A minibinder against a cupin domain-containing protein from Pseudomonadota

Target sequence: MKITKIKLLMTAAIVTVSMVTFADNEDNSLVNLPVTKLKYFESGFGPLQAAPAYGNLANGAHGTFIKLPAGFISPAHIHSEDYHAVVISGVVANGVPGSKMEELPVGSYYFQKGGEGHISKCLSANECVLFLSQPGKFDYLPDTQTHTHTRTHQK

Starting binder: NSEDDEETPLGMTRKEIIENAKKHSPRYVIMVIEQLLAMFNEENEEEVIYLIKKLLKILKKKLKEQQQ

All structures and binding effects described here come from computation, and none was measured by experiment.

1. L10M/A38V is predicted to weaken binding severely relative to the starting design, our first reference. The binder's L10, in a loop, lies against target P75 and makes a main-chain hydrogen bond with target A76, while its A38, in helix 2, meets target P142. The mutant cannot be placed reliably on the target, and this pair alone does not tell us which substitution is responsible.

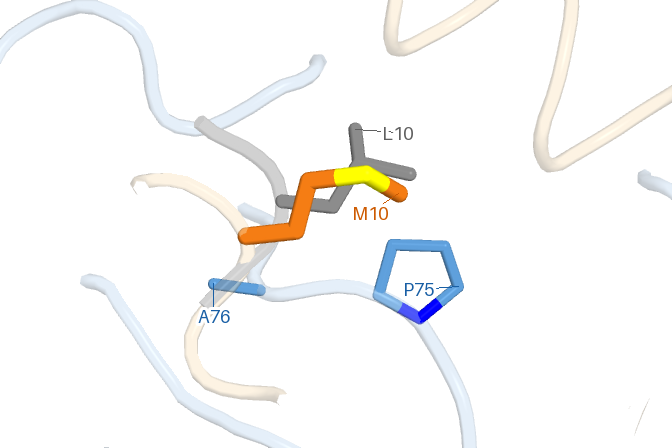
L10M beside target P75 and A76, with the old side chain gray, the new one orange and target residues blue. These views use one predicted model apiece and draw its polar contacts as dashes; the text goes by what most predictions agree on, which may be fewer bonds.

2. In terms of predicted binding, L10R is a long step backward from the reference. No dependable complex emerges. Arginine could still offer its main chain to target A76, so the likelier problem is a long, charged side chain where leucine covered the nonpolar ring of target P75.

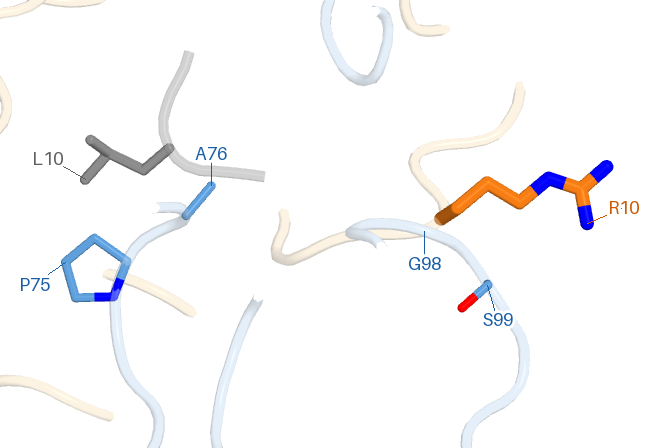
L10R with target P75, A76, G98 and S99.

3. Carrying R27Y, the binder is predicted to bind less well than the reference. R27, in helix 2, lies along target E42 and G46 and forms a salt bridge with E42. Tyrosine keeps only the G46 contact. Losing the charge pair probably explains the decline, which a new hydrogen bond from binder N20 to the main chain of target I73 does not offset.

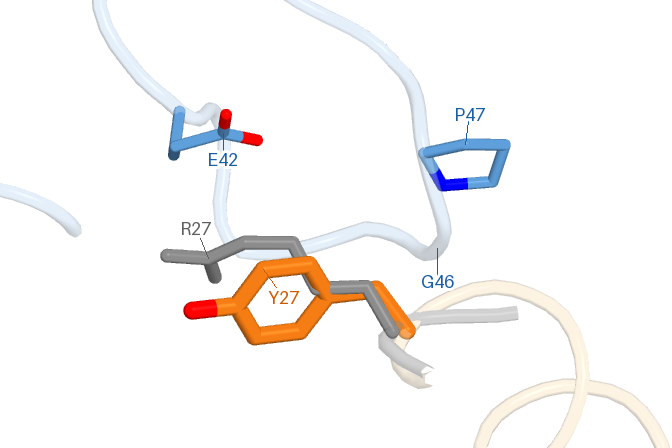
R27Y with target E42, G46 and P47.

4. The binder with A38V alone is expected to underperform the reference. Valine touches target P142 just as alanine does, and binder Q35 even gains a hydrogen bond to target Y140, so the contacts do not explain the loss. It is milder than in mutant 1, suggesting that L10M added to the damage there.

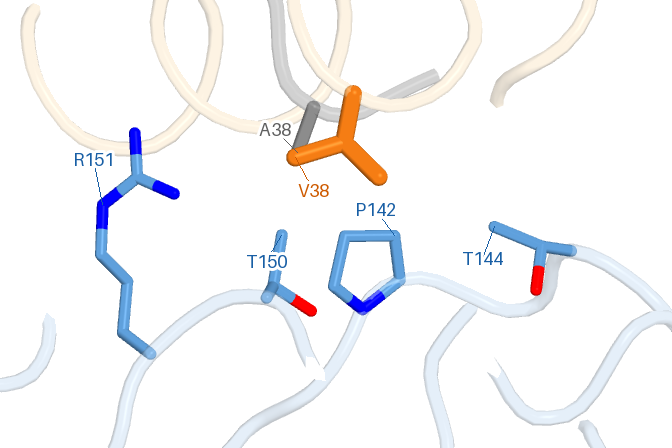
A38V with target P142, T144, T150 and R151.

5. If L10I/E43D is engineered into the binder, the target should find it a tighter partner, according to the prediction. Isoleucine preserves both the contact with target P75 and the main-chain bond to target A76. Binder residue 43, in a loop, has no persistent contact as either acid, while binder M31 now also reaches target F45. A β-branched residue might steady the extended backbone at position 10, but the two substitutions cannot be separated. Both go forward in the new reference.

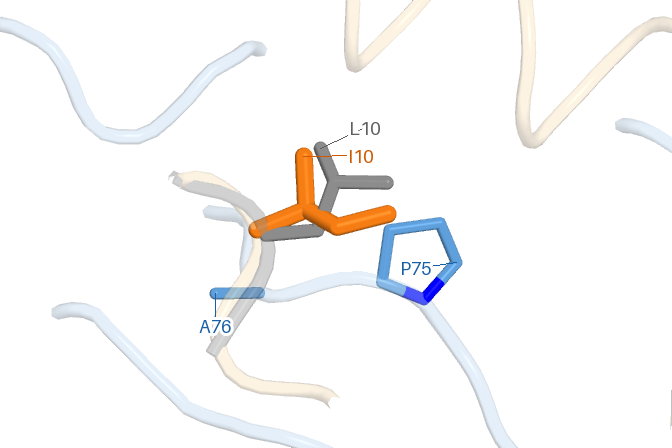
L10I with target P75 and A76.

6. As long as M12Y/Y28M is included, the binder is predicted to fall far short of the reference. Its loop residue M12 normally rests against target I73 and P75. Its Y28, in helix 2, contacts target P47 and F72 and hydrogen-bonds to the main chain of I73. The mutant has no well-defined binding mode. Either a rigid ring at 12 or the loss of the ring and hydroxyl at 28 could account for that.

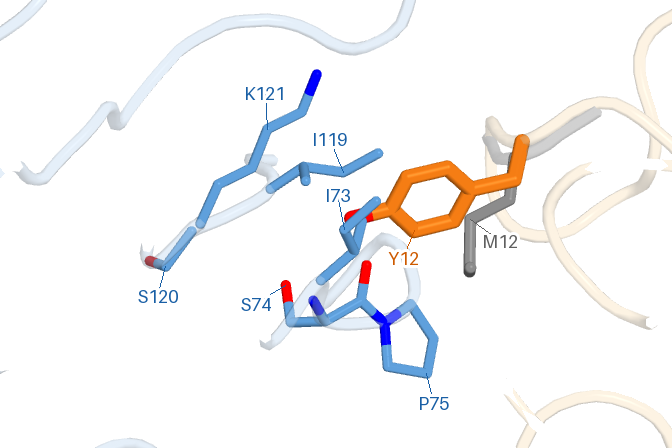
M12Y with target I73, S74, P75 and I119.

7. I10L/M12F greatly weakens predicted binding. The model no longer settles on a complex. Leucine at binder position 10 was compatible with docking in the starting design, so suspicion falls mainly on M12F, although it is not tested alone. Flexible methionine may fit over target I73 and P75 in a way that an aromatic ring cannot.

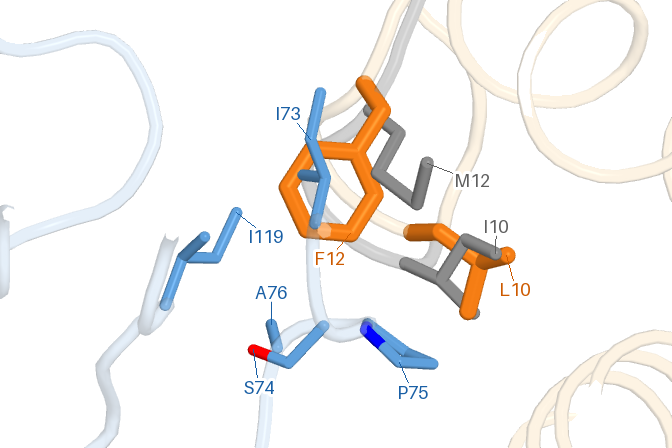
I10L/M12F with target I73, S74, P75, A76 and I119.

8. For computed binding, Y28W is a major setback from the reference. The binder's position on the target becomes uncertain. Tryptophan is still aromatic, but it is wider than tyrosine and carries its hydrogen-bond donor elsewhere. It probably cannot both fit against target P47 and F72 and reach the main chain of target I73.

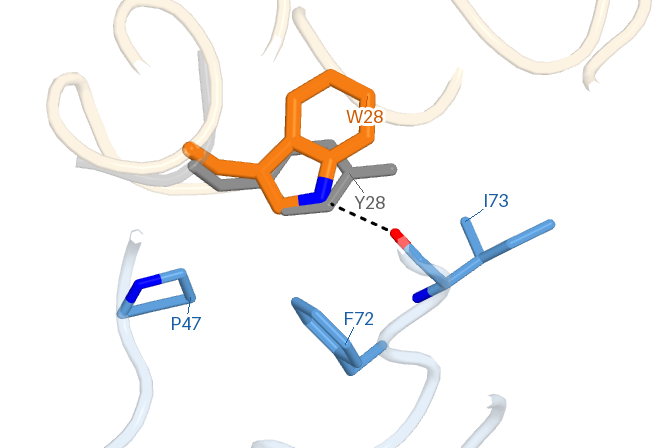
Y28W with target P47, F72 and I73.

9. With H24L/Y28F, the binder is badly impaired in predicted binding compared with the reference. Its H24, in the loop between the helices, touches target G71 and hydrogen-bonds to its main chain. Leucine cannot make that bond, and phenylalanine at 28 lacks the hydroxyl that reaches target I73. No convincing complex remains, and either missing polar group could be the cause.

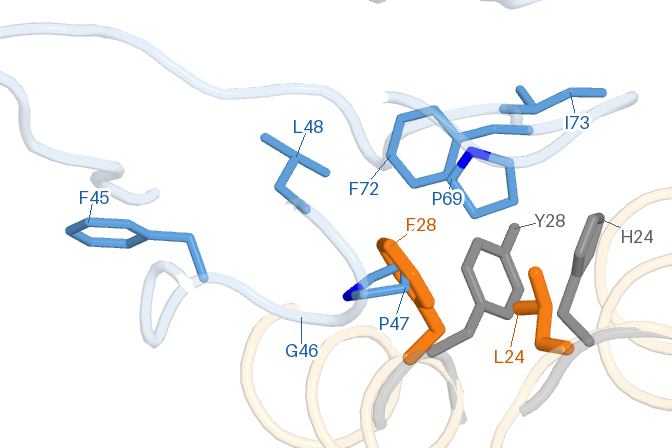
H24L/Y28F with target P47, P69, F72 and I73.

10. The binder with M12E/E16Y is predicted to underperform the reference by a wide margin. It fails to dock with any certainty. Binder E16, in helix 1, has no lasting target contact to lose, whereas M12E brings a carboxylate to the nonpolar surface of target I73 and P75. That is the more plausible cause, though the pair does not prove it.

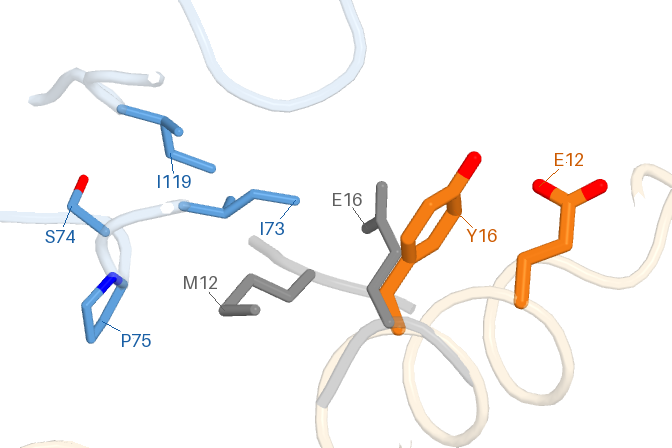
M12E/E16Y with target I73, S74, P75 and I119.

11. Given M31R, the target is expected to find the binder a far looser partner. M31 projects from helix 2 into the heart of the interface, among target F45, G46, P47, F72, P75 and Y140. Arginine yields no trustworthy complex, presumably because burying a charge among these aromatic and proline rings is too costly.

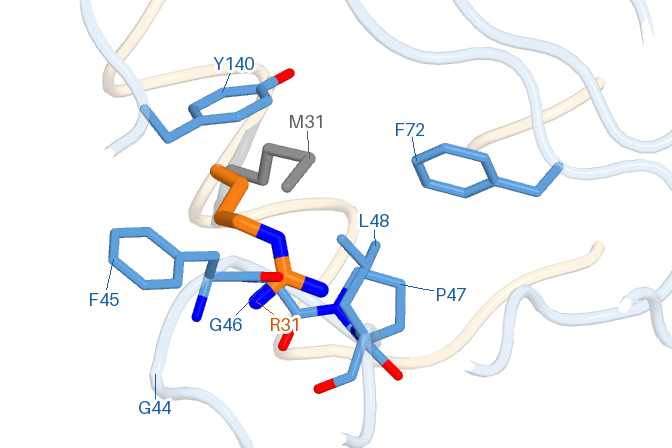
M31R with target F45, G46, P47, F72 and Y140.

12. So long as it carries Y28L, the binder is predicted to trail the reference badly. Its placement is again unresolved. Leucine offers a hydrophobic surface to target P47 and F72 but no hydrogen bond to target I73. Taken with the other replacements at 28, this suggests that the site needs tyrosine's particular combination of ring and hydroxyl.

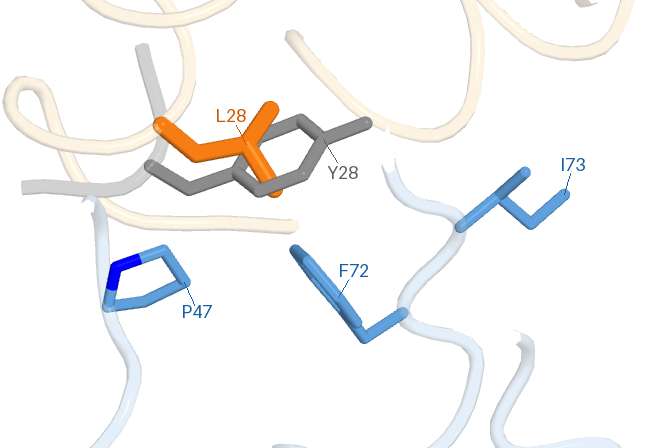
Y28L with target P47, F72 and I73.

13. G11L/H24Y sharply weakens binding in the prediction. No clear arrangement of the two chains is found. Binder G11 only grazes target A76, P97 and I119, and a leucine there may crowd them or strain the loop. Tyrosine at 24 may be too long to keep histidine's bond to target G71. Their contributions cannot be told apart.

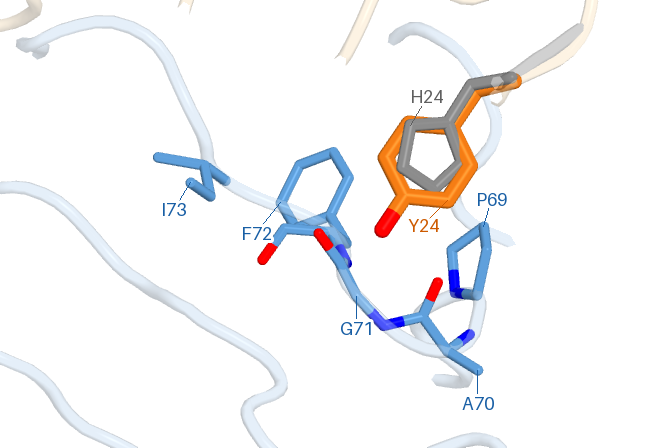
H24Y with target P69, A70, G71, F72 and I73.

14. In predicted binding, Q35F is an improvement over the reference. The glutamine, in helix 2, contacts target P75 and Y140. Phenylalanine keeps these and extends to target H77, L141 and P142, although binder M31 loses touch with target F45. A flat, nonpolar side chain seems to fill this ring-lined site better than an amide. Q35F joins L10I/E43D in the reference.

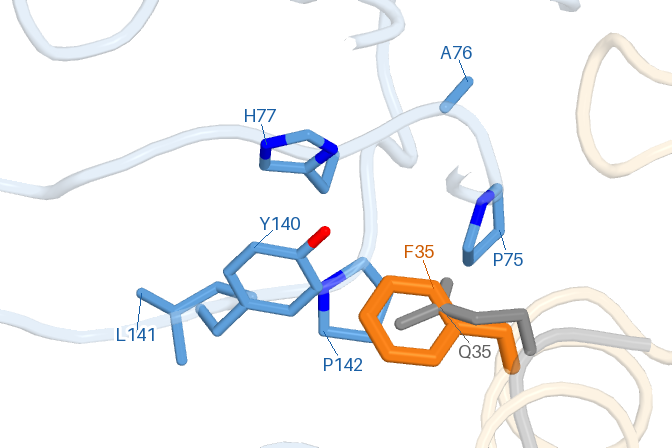
Q35F with target P75, H77, Y140, L141 and P142.

15. Carrying S25K, the binder is essentially unchanged in predicted binding. S25, in the loop before helix 2, only brushes target P47, and lysine makes no consistent contact, probably pointing into solvent. The reference keeps its serine.

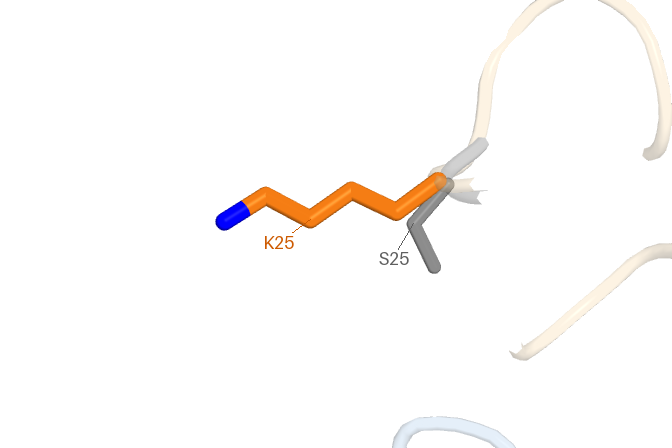
S25K, with no target residue near enough to be drawn.

16. The binder with N20Q is predicted to outbind the reference. In helix 1, asparagine simply touches target I73. Glutamine lies against both target F72 and I73 and hydrogen-bonds to the main chain of target G71 and I73. The extra methylene apparently brings the amide within reach of this exposed backbone. N20Q is kept in the reference.

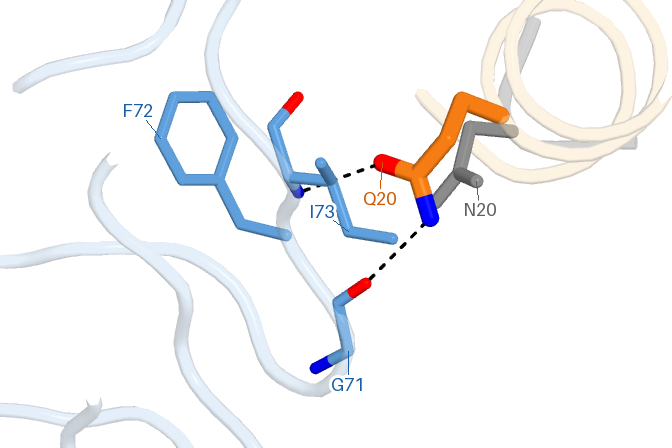
N20Q with target G71, F72 and I73.

17. If E7K/F35K is introduced, the target is predicted to find the binder a much looser partner. The complex can no longer be modelled with confidence. Binder E7, in a loop, has no regular target contact, while F35K replaces the ring lying among target P75, H77, Y140, L141 and P142 with a charged chain. F35K is the likelier cause, but the charge reversal at 7 could contribute.

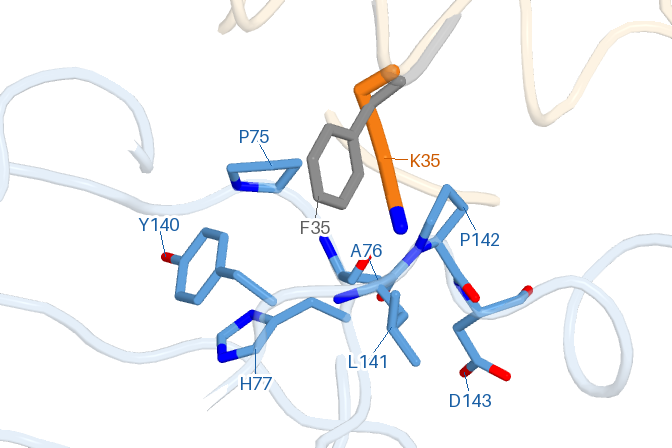
F35K with target P75, H77, Y140, L141 and P142.

The best design overall is mutant 16, which carries L10I/N20Q/Q35F/E43D. Its interface is modelled with confidence, and its predicted binding is far better than that of the starting design.

Final binder: NSEDDEETPIGMTRKEIIEQAKKHSPRYVIMVIEFLLAMFNEDNEEEVIYLIKKLLKILKKKLKEQQQ

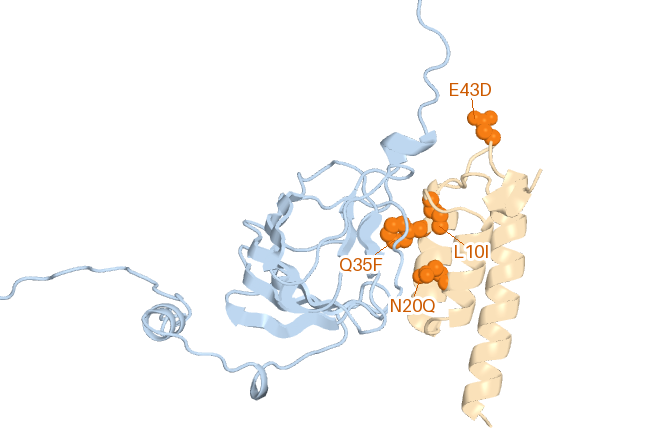
The final complex, with the target pale blue, the binder pale orange and the side chains that differ from the start as orange spheres.

The predictions favor a binder that covers the target's proline and aromatic loop residues with nonpolar side chains and hydrogen-bonds to the backbone beside them. On binder helix 2, that means methionine at 31 against target P47, F72, P75 and Y140, phenylalanine at 35 reaching from target P75 to P142, and alanine rather than valine at 38. The binder's early loop does best with isoleucine at 10 (tested alongside E43D), over target P75 and paired with the A76 main chain, and with G11 and M12 retained.

For polar contacts, the predictions favor binder Y28 and Q20 bonding to the target backbone at G71 and I73, and binder R27 pairing with target E42. Binder H24 is prudent to keep, although it was only changed in pairs and is not among the final design's main contacts. The changes to avoid are charges at binder positions 10 and 31, and probably 12 and 35, aromatic rings at 12, loss of the salt bridge at 27, and replacement of the tyrosine at 28.